The target was the sporulation protein YqfC from Eubacteriales.

Target sequence: MSSKKKPLYYKMTQAMEIPDDLTLGAVLVSLTGQEEAFIENYRGIIEYTDSRLMLATKTCKLEILGKHLVIMYYTSDELKVRGHIEQINYL

Starting minibinder sequence: SEPELTVEEVDKILRMAVKQTREAEKEGKISEEKANEHIKLFFKAQQEFLKKGGSFQKYLEKYGYEVVEVKKEGNKPTFIVRFKEDN

In silico complex, binder last:
Amino acid sequence: MSSKKKPLYYKMTQAMEIPDDLTLGAVLVSLTGQEEAFIENYRGIIEYTDSRLMLATKTCKLEILGKHLVIMYYTSDELKVRGHIEQINYL
Amino acid sequence: SEPELTVEEVDKILRMAVKQTREAEKEGKISEEKANEHIKLFFKAQQEFLKKGGSFQKYLEKYGYEVVEVKKEGNKPTFIVRFKEDN
């Protein structure tokens, strides 16, 4: 009987992050063409689908619309998304 | 019994789950394509939790994960899952 592959286990534990940067004001959006957005100073993820990423910020909701959107990583204040970005809306 | 989780706790759990997934990818344990798929599934479970409430663990199970251990680390609930198709 051949070995398949080793299962990957995910430890669902809370991030141990020191709250910082809550004094930062403006959300920062850095674009690399239409393929990547790097967002700083956001407050939280409201919605994420293959076509829509909506973030809470201090002053507004930030909406990113596109196709094949993939969150590469996110921390308490930084998020990187890749895909095909079509619109960025401040709501 | 299942630990009760708040919206904030689930968000903190997802940050670690995404981090672990990218670390596993970087270590060569899974492909980038598989890492992206797991991250999407984690967020699908979270989005159902945010919209419907209930048990985050059951939403993970809906998307193909098995809860294999439940414990507390201090006052913070912790559980371990695996993707069932990774047998």
């Amino acid at each position: 009987m051949s070995s398949k592959k080793k299962p990957l286990y995910y430890k669902m534990t809370q991030a141990m992050e020191i709250p910082d940067d809550l004094t930062l004001g403006a959300v920062l959006v850095s674009l690399t063409g239409q393929e990547e957005a790097f967002i700083e100073n956001y407050r939280g993820i409201i919605e994420y689908t293959d076509s829509r990423l909506m973030l809470a910020t201090k002053t507004c909701k930030l909406e990113i619309l596109g196709k094949h959107l993939v969150i590469m990583y996110y921390t308490s204040d930084e998020l990187k998304v890749r895909g095909h970005i079509e619109q960025i809306n401040y709501l | 019994s299942e630990p009760e989780l708040t919206v904030e706790e689930v968000d903190k759990i997802l940050r670690m789950a995404v981090k672990q997934t990218r670390e596993a990818e970087k270590e060569g344990k899974i492909s980038e394509e598989k890492a992206n798929e797991h991250i999407k599934l984690f967020f699908k479970a979270q989005q159902e939790f945010l919209k419907k409430g209930g048990s985050f663990q059951k939403y993970l199970e809906k998307y193909g994960y098995e809860v294999v251990e439940v414990k507390k680390e201090g006052n913070k609930p912790t559980f371990i899952v695996r993707f069932k198709e990774d047998n």

All structures and binding outcomes described here were predicted by computation, and none was measured.

The swap Arg22→Trp seemed to hurt predicted binding. In the binder's first helix, Arg22 had hydrogen-bonded to the backbone of target Ile71 and Met72 and lain against Met72. The tryptophan variant could not be placed reliably on the target, perhaps because a rigid indole cannot reproduce arginine's reach and hydrogen bonding. The starting design remained the current lead.

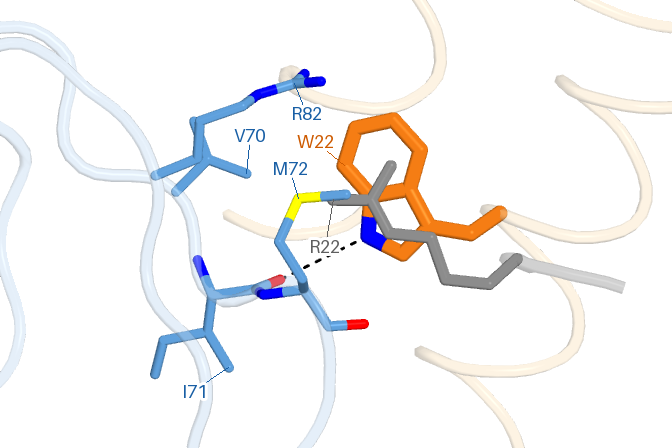
Arg22→Trp near target Val70, Ile71 and Met72, with the old side chain in gray, the new one in orange and target residues in blue. In every panel, a dashed line is a polar contact in that particular model; some don't hold up in repeat predictions, and the text doesn't count them.

Predicted binding after Arg15→Lys, His38→Arg and Glu85→Asp was better than that of the current lead, and all three swaps were kept. In the first helix, Lys15 still rested on target Tyr74, Thr75 and Ser76, though a backbone hydrogen bond with Tyr74 was lost. In the second helix, Arg38 only grazed target Leu8 and Tyr10, whereas histidine had packed against Tyr10. Loop position 85 made no lasting contact either way. Binder Asp11 and Gln20 gained packing against target Tyr74 and Tyr10, respectively, but no single swap could be credited.

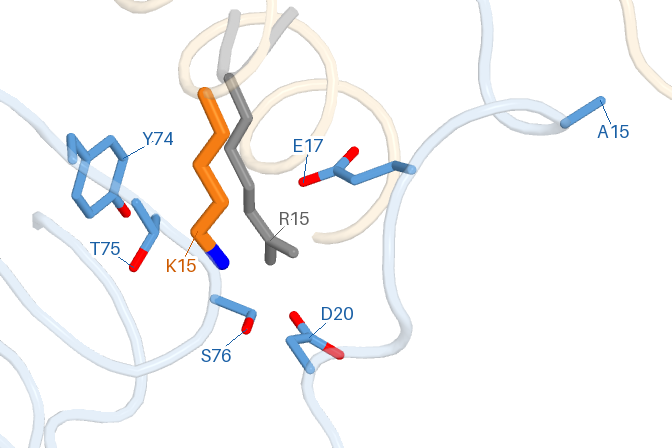
Arg15→Lys beside target Tyr74, Thr75 and Ser76.

Modeling suggested that, upon Val10→Glu, Ile13→Leu, Lys15→Arg and Phe79→Val, the binder lost much of its affinity. Binder Val10 had made no steady contact, Ile13 had touched target Met12, and Lys15 had covered target Tyr74 to Ser76. Phe79, in the binder's second strand, had paired with the Met12 backbone. No dependable complex emerged. Altering two neighbors of Met12 at once may have contributed, but the swaps could not be separated.

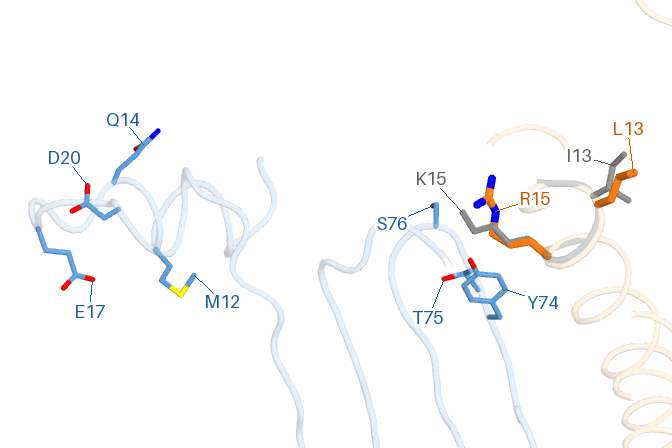
Lys15→Arg and Ile13→Leu with target Met12, Gln14 and Tyr74 to Ser76.

The computed outcome of Gln47→Phe was a large loss of binding. From the second helix, Gln47 had leaned on target Glu47 and hydrogen-bonded to the backbone of target Tyr48. The variant had no well-defined binding mode, plausibly because phenylalanine cannot make that bond and brings a bulky nonpolar ring to an acidic neighbor.

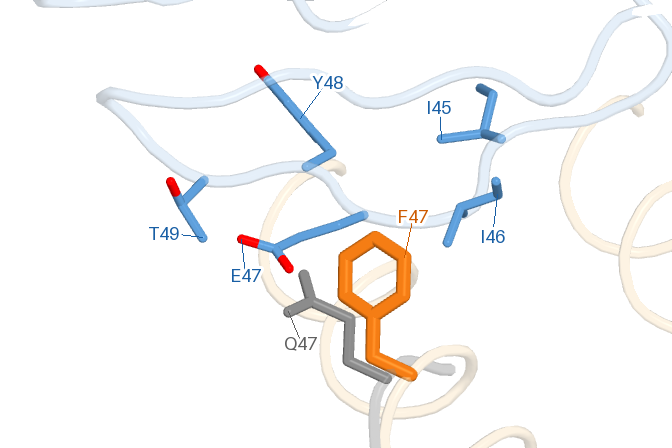
Gln47→Phe beside target Ile46, Glu47 and Tyr48.

For the variant Phe79→Leu, predicted affinity increased, and it became the current lead. Leu79 preserved the backbone pairing with target Met12 and added packing against that residue, suggesting that a smaller aliphatic side chain fitted the methionine better than a ring did. Binder Thr21 gained contact with target Tyr10, and binder Ile80 moved from target Tyr9 to Lys11.

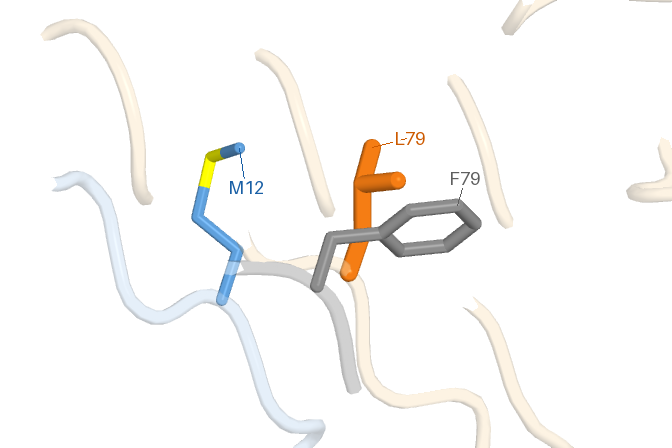
Phe79→Leu next to target Met12.

Together, Asp11→Glu, Leu14→Gly, Arg22→Ala and Lys40→Arg seemed to hurt predicted binding badly. Binder Asp11 had hydrogen-bonded to target Tyr74, which Leu14 brushed, and Arg22 had bonded to the target backbone. Lys40, in the second helix, had met target Tyr48 and formed a salt bridge with Asp50. The variant's placement was uncertain. Removing arginine's hydrogen bonds and putting glycine in a helix were both plausible causes, though neither was isolated.

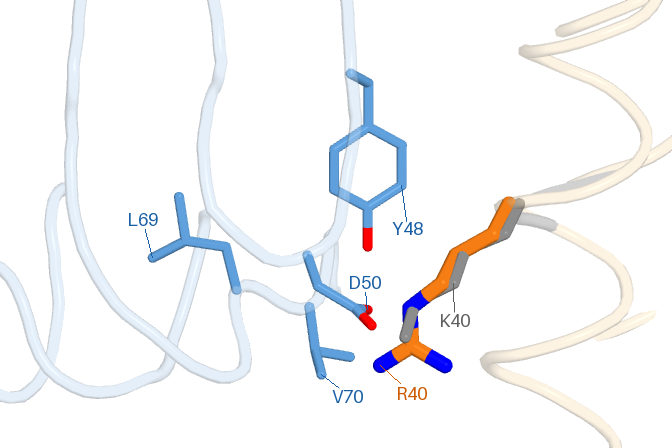
Lys40→Arg, laid onto the earlier design's pose, with target Tyr48 and Asp50.

Modeled binding after Arg38→His was far worse than that of the current lead. The restored histidine sat against target Tyr10, which arginine had only skimmed, so the local contact did not explain the result. The cost may have arisen elsewhere, since binder Met16 lost contact with target Met12 and Thr13, and binder Gln20 with Tyr10.

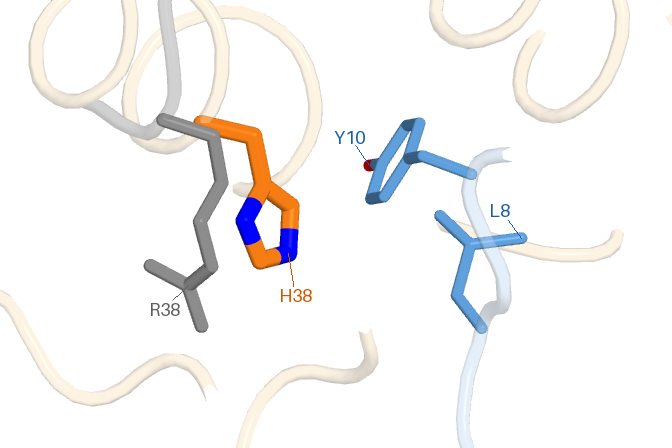
Arg38→His with target Leu8 and Tyr10.

Modeling suggested that, upon Val81→Glu, the binder lost affinity. In the second strand, Val81 had paired with the backbone of target Tyr10 and packed against that residue. Glu81 held no steady contact, the binder shifted, and its Ile13 and Met16 came away from target Met12. A charge was probably poorly tolerated in this nonpolar setting, and glutamate also favors strands less than valine does.

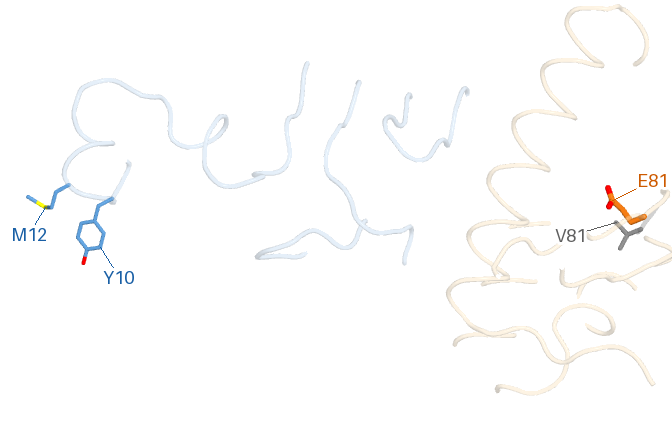
Val81→Glu with target Tyr10 and Met12.

The predicted outcome of Asn36→Met was a large loss of binding. Asn36, in the second helix, had rested against target Val70, and with methionine no convincing complex formed. Although valine might seem to invite a hydrophobic partner, the longer side chain may not have fitted.

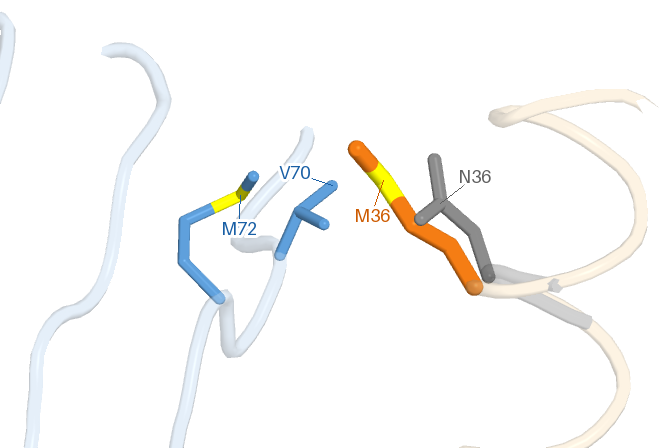
Asn36→Met, overlaid on the earlier design's pose, with target Val70 and Met72.

For the variant carrying Lys15→Leu, Ala17→Val, Ile80→Met and Arg82→Ile, computed affinity decreased sharply. In the first helix, Lys15 had spanned target Tyr74 to Ser76, and Ala17 had lightly touched target Tyr10 and Met12. In the second strand, Ile80 and Arg82 had met target Lys11 and Tyr9, respectively. With no reliable structure for the complex, the loss could not be traced to any one swap.

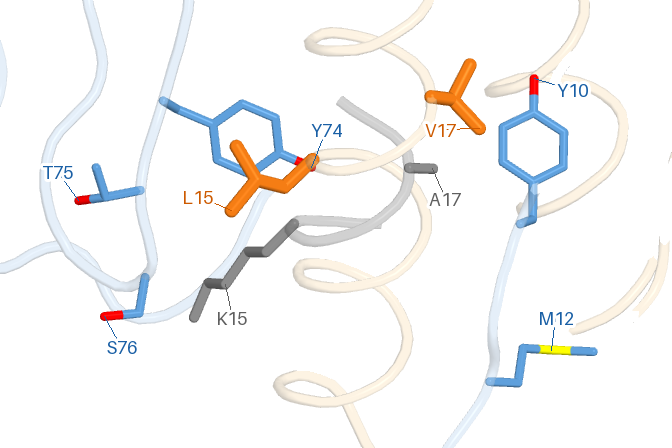
Lys15→Leu and Ala17→Val with target Tyr10, Met12 and Tyr74 to Ser76.

The combination of Val18→Leu, Arg22→Trp and Val81→Phe seemed to hurt modeled binding severely. Binder Val18 had lain against target Tyr73 and Tyr74, Arg22 against Met72, and Val81 against Tyr10. Each swap enlarged a side chain already at the interface, so crowding may explain why the binder found no settled position. Trp22 had also been unfavorable alone.

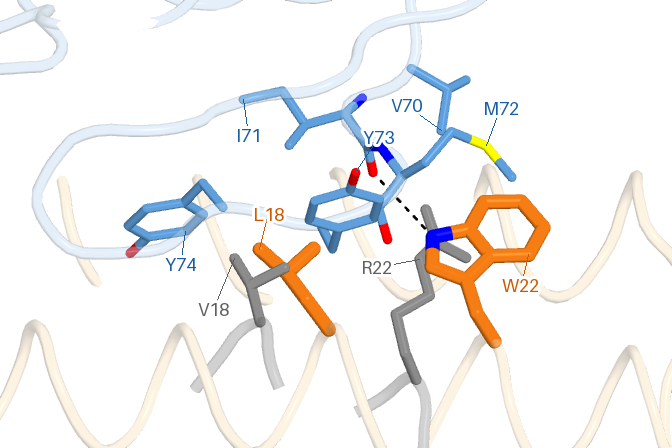
Arg22→Trp and Val18→Leu along target Val70 to Tyr74.

Predicted binding after Gln47→Arg, Asn75→Glu, Val81→Ala and Asn87→Asp was far worse than that of the current lead. Binder Gln47 had bonded to the target Tyr48 backbone, Val81 had packed against target Tyr10, and the terminal Asn87 had touched target Lys5. Loop residue Asn75 had no stable partner. The variant could not be positioned with confidence, and reduced packing from Ala81 was only one possible cause.

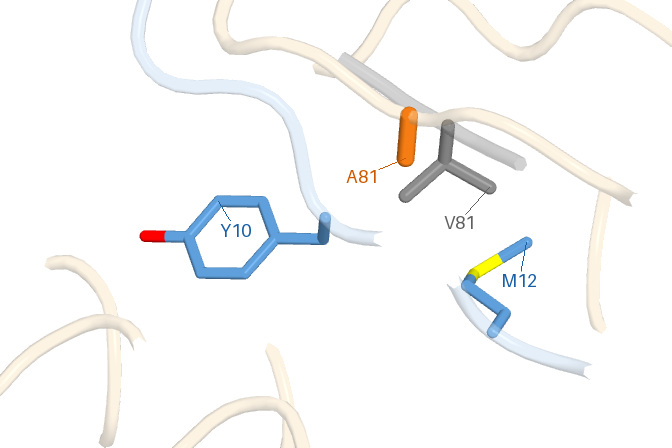
Val81→Ala with target Tyr10 and Met12.

Modeling suggested that, upon Arg38→His, Gln46→Asn, Asn75→Glu and Pro77→Val, the binder gained affinity, and this variant became the current lead. His38 now leaned on target Leu8, while Asn46 lost glutamine's hydrogen bond to the target Ile45 backbone. Glu75 brushed target Gln14 to Met16, and Val77 retained proline's backbone pairing with Gln14. Binder Phe83 gained a backbone bond to target Leu8, lengthening the strand pairing. Valine may have regularized the strand, but its effect was not isolated. His38 had been costly alone, so its effect apparently depended on the accompanying swaps or was outweighed by them.

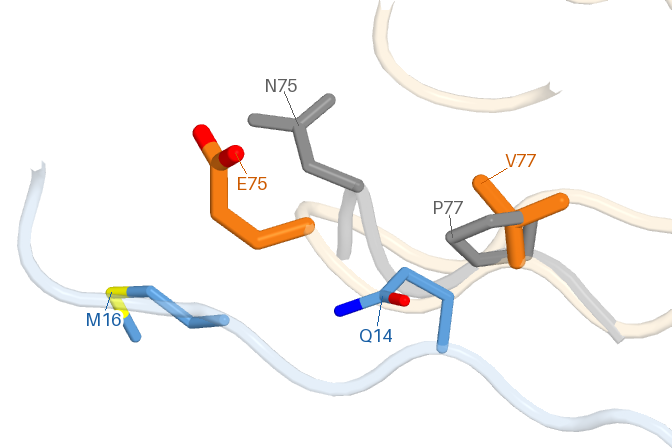
Pro77→Val and Asn75→Glu with target Gln14 and Met16.

Together, Asp11→Asn, Gln20→Glu, His38→Arg and Thr78→Ile seemed to hurt predicted binding greatly. Binder Asp11 had hydrogen-bonded to target Tyr74, and Gln20 to the backbone of target Lys11. His38 had contacted target Leu8, and Thr78 had grazed target Met12 and Thr13. No trustworthy arrangement was obtained. Glutamate cannot donate a hydrogen bond as glutamine does, but any of the swaps could have contributed.

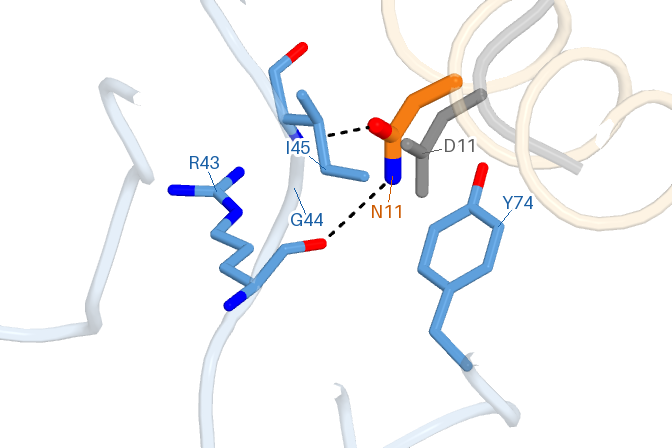
Asp11→Asn with target Arg43, Ile45 and Tyr74.

The computed outcome of Ile13→Phe was no real change in binding. From the first helix, phenylalanine reached target Tyr10 as well as isoleucine's partner, Met12. Among other shifts, binder Ala24 gained contact with target Leu8, while binder Met16 lost target Thr13 and Gln14. Gains and losses may have canceled, and the current lead kept Ile13.

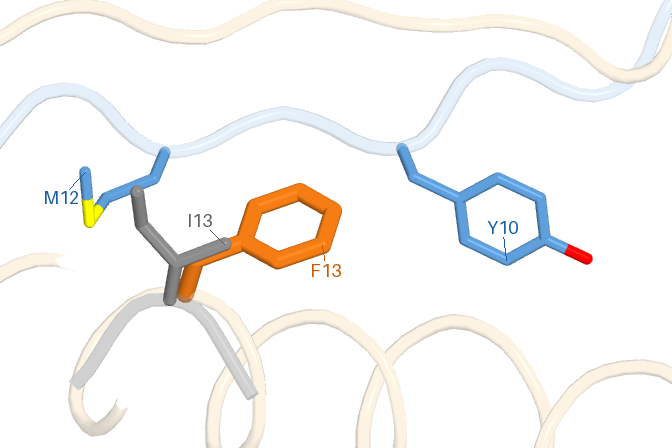
Ile13→Phe with target Tyr10 and Met12.

For the variant Asn36→Phe, predicted affinity fell far below that of the current lead. Asparagine had sat against target Val70, whereas the phenylalanine variant lacked a clear docking position. Taken with the methionine result, this suggested that the site disfavored large nonpolar side chains, although size and polarity were not tested separately.

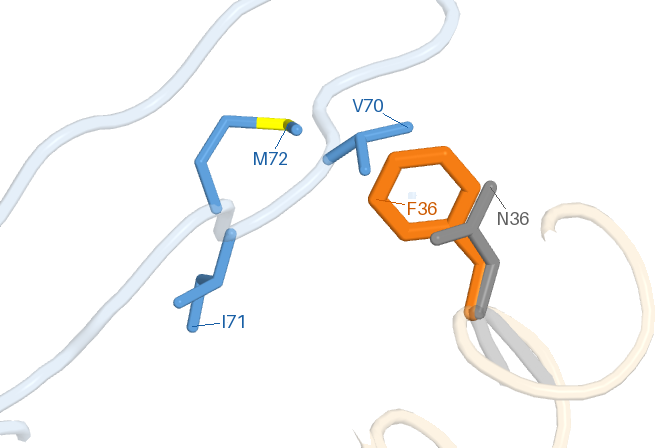
Asn36→Phe, superposed on the earlier design's pose, with target Val70, Ile71 and Met72.

The swap Thr78→Leu seemed to hurt computed binding severely. In the second strand, threonine had only skimmed target Met12 and Thr13, while leucine lay against target Lys11. Binder Met16 lost contact with target Thr13 and Gln14, but other contacts formed, so the size of the loss was not readily explained. Threonine's hydroxyl or its preference for strands may have mattered.

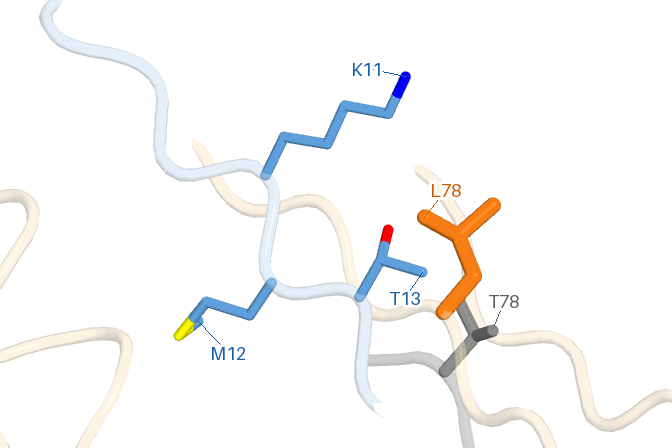
Thr78→Leu with target Lys11, Met12 and Thr13.

Modeled binding after Leu79→Tyr was worse than that of the current lead. Tyr79 kept the backbone bond to target Met12 but lost leucine's packing there, and binder Val81 no longer packed against target Tyr10. This echoed the earlier phenylalanine and supported the inference that leucine suited the position better than an aromatic ring.

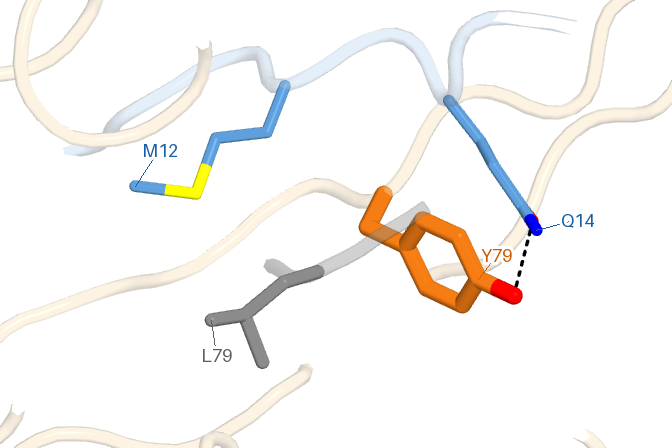
Leu79→Tyr with target Met12 and Gln14.

Modeling suggested that, upon Lys12→Glu, the binder gained affinity, and the swap was kept. In the first helix, lysine had contacted target Gln14, and glutamate reached both Gln14 and target Met16. Binder Ile30 also met target Leu8, and binder Arg82 hydrogen-bonded to target Tyr9. No salt bridge appeared for Glu12, so the benefit may have come from better seating rather than direct charge pairing.

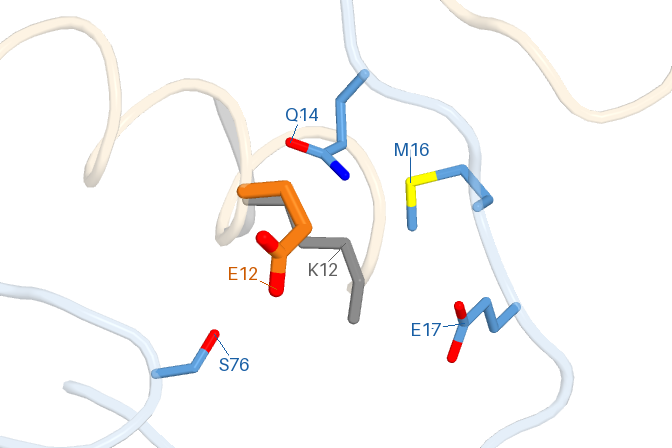
Lys12→Glu with target Gln14, Met16, Glu17 and Ser76.

This last variant was the best overall and was predicted to bind far better than the start, with a confidently modeled interface. It carried Lys12→Glu, Arg15→Lys, Gln46→Asn, Asn75→Glu, Pro77→Val, Phe79→Leu and Glu85→Asp, with position 38 back at histidine.

Final sequence: SEPELTVEEVDEILKMAVKQTREAEKEGKISEEKANEHIKLFFKANQEFLKKGGSFQKYLEKYGYEVVEVKKEGEKVTLIVRFKDDN

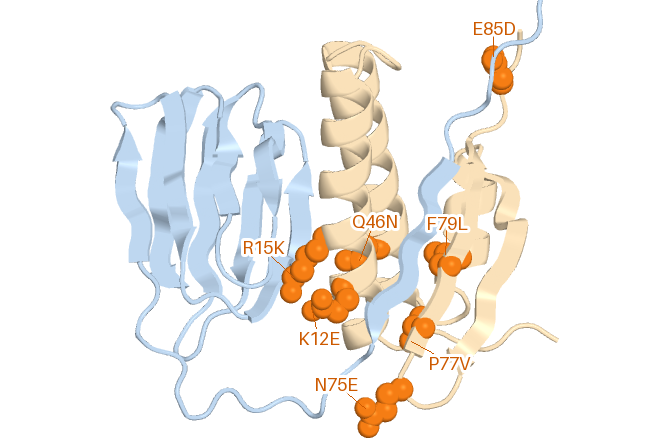
The final complex, with the target in pale blue, the binder in pale orange and side chains that differ from the start as orange spheres.

Overall, the predictions favored extended strand pairing, with the backbones of binder residues 75, 77, 79, 81 and 83 bonded to target Met16, Gln14, Met12, Tyr10 and Leu8, respectively. Along this strand they preferred threonine at 78, leucine at 79 and valine at 81. Nonpolar binder side chains, including Ile13, Met16 and Phe42, gathered around target Met12, and position 13 also tolerated phenylalanine.

Elsewhere, the favored designs set binder Phe43, which was never varied, against target Ile45, Tyr48, Ile71 and Tyr74. Polar binder residues surrounded it, and single swaps supported Arg22 at the backbone of target Ile71 and Met72, a compact Asn36 beside Val70, and Gln47 beside Glu47. Binder Asp11 and Lys15 at target Tyr74, and Lys40 at Asp50, were also retained, though tested only in combinations. The predictions argued against large hydrophobic side chains at binder positions 22, 36 and 47, leucine at 78, aromatic rings at 79 and a negative charge at 81.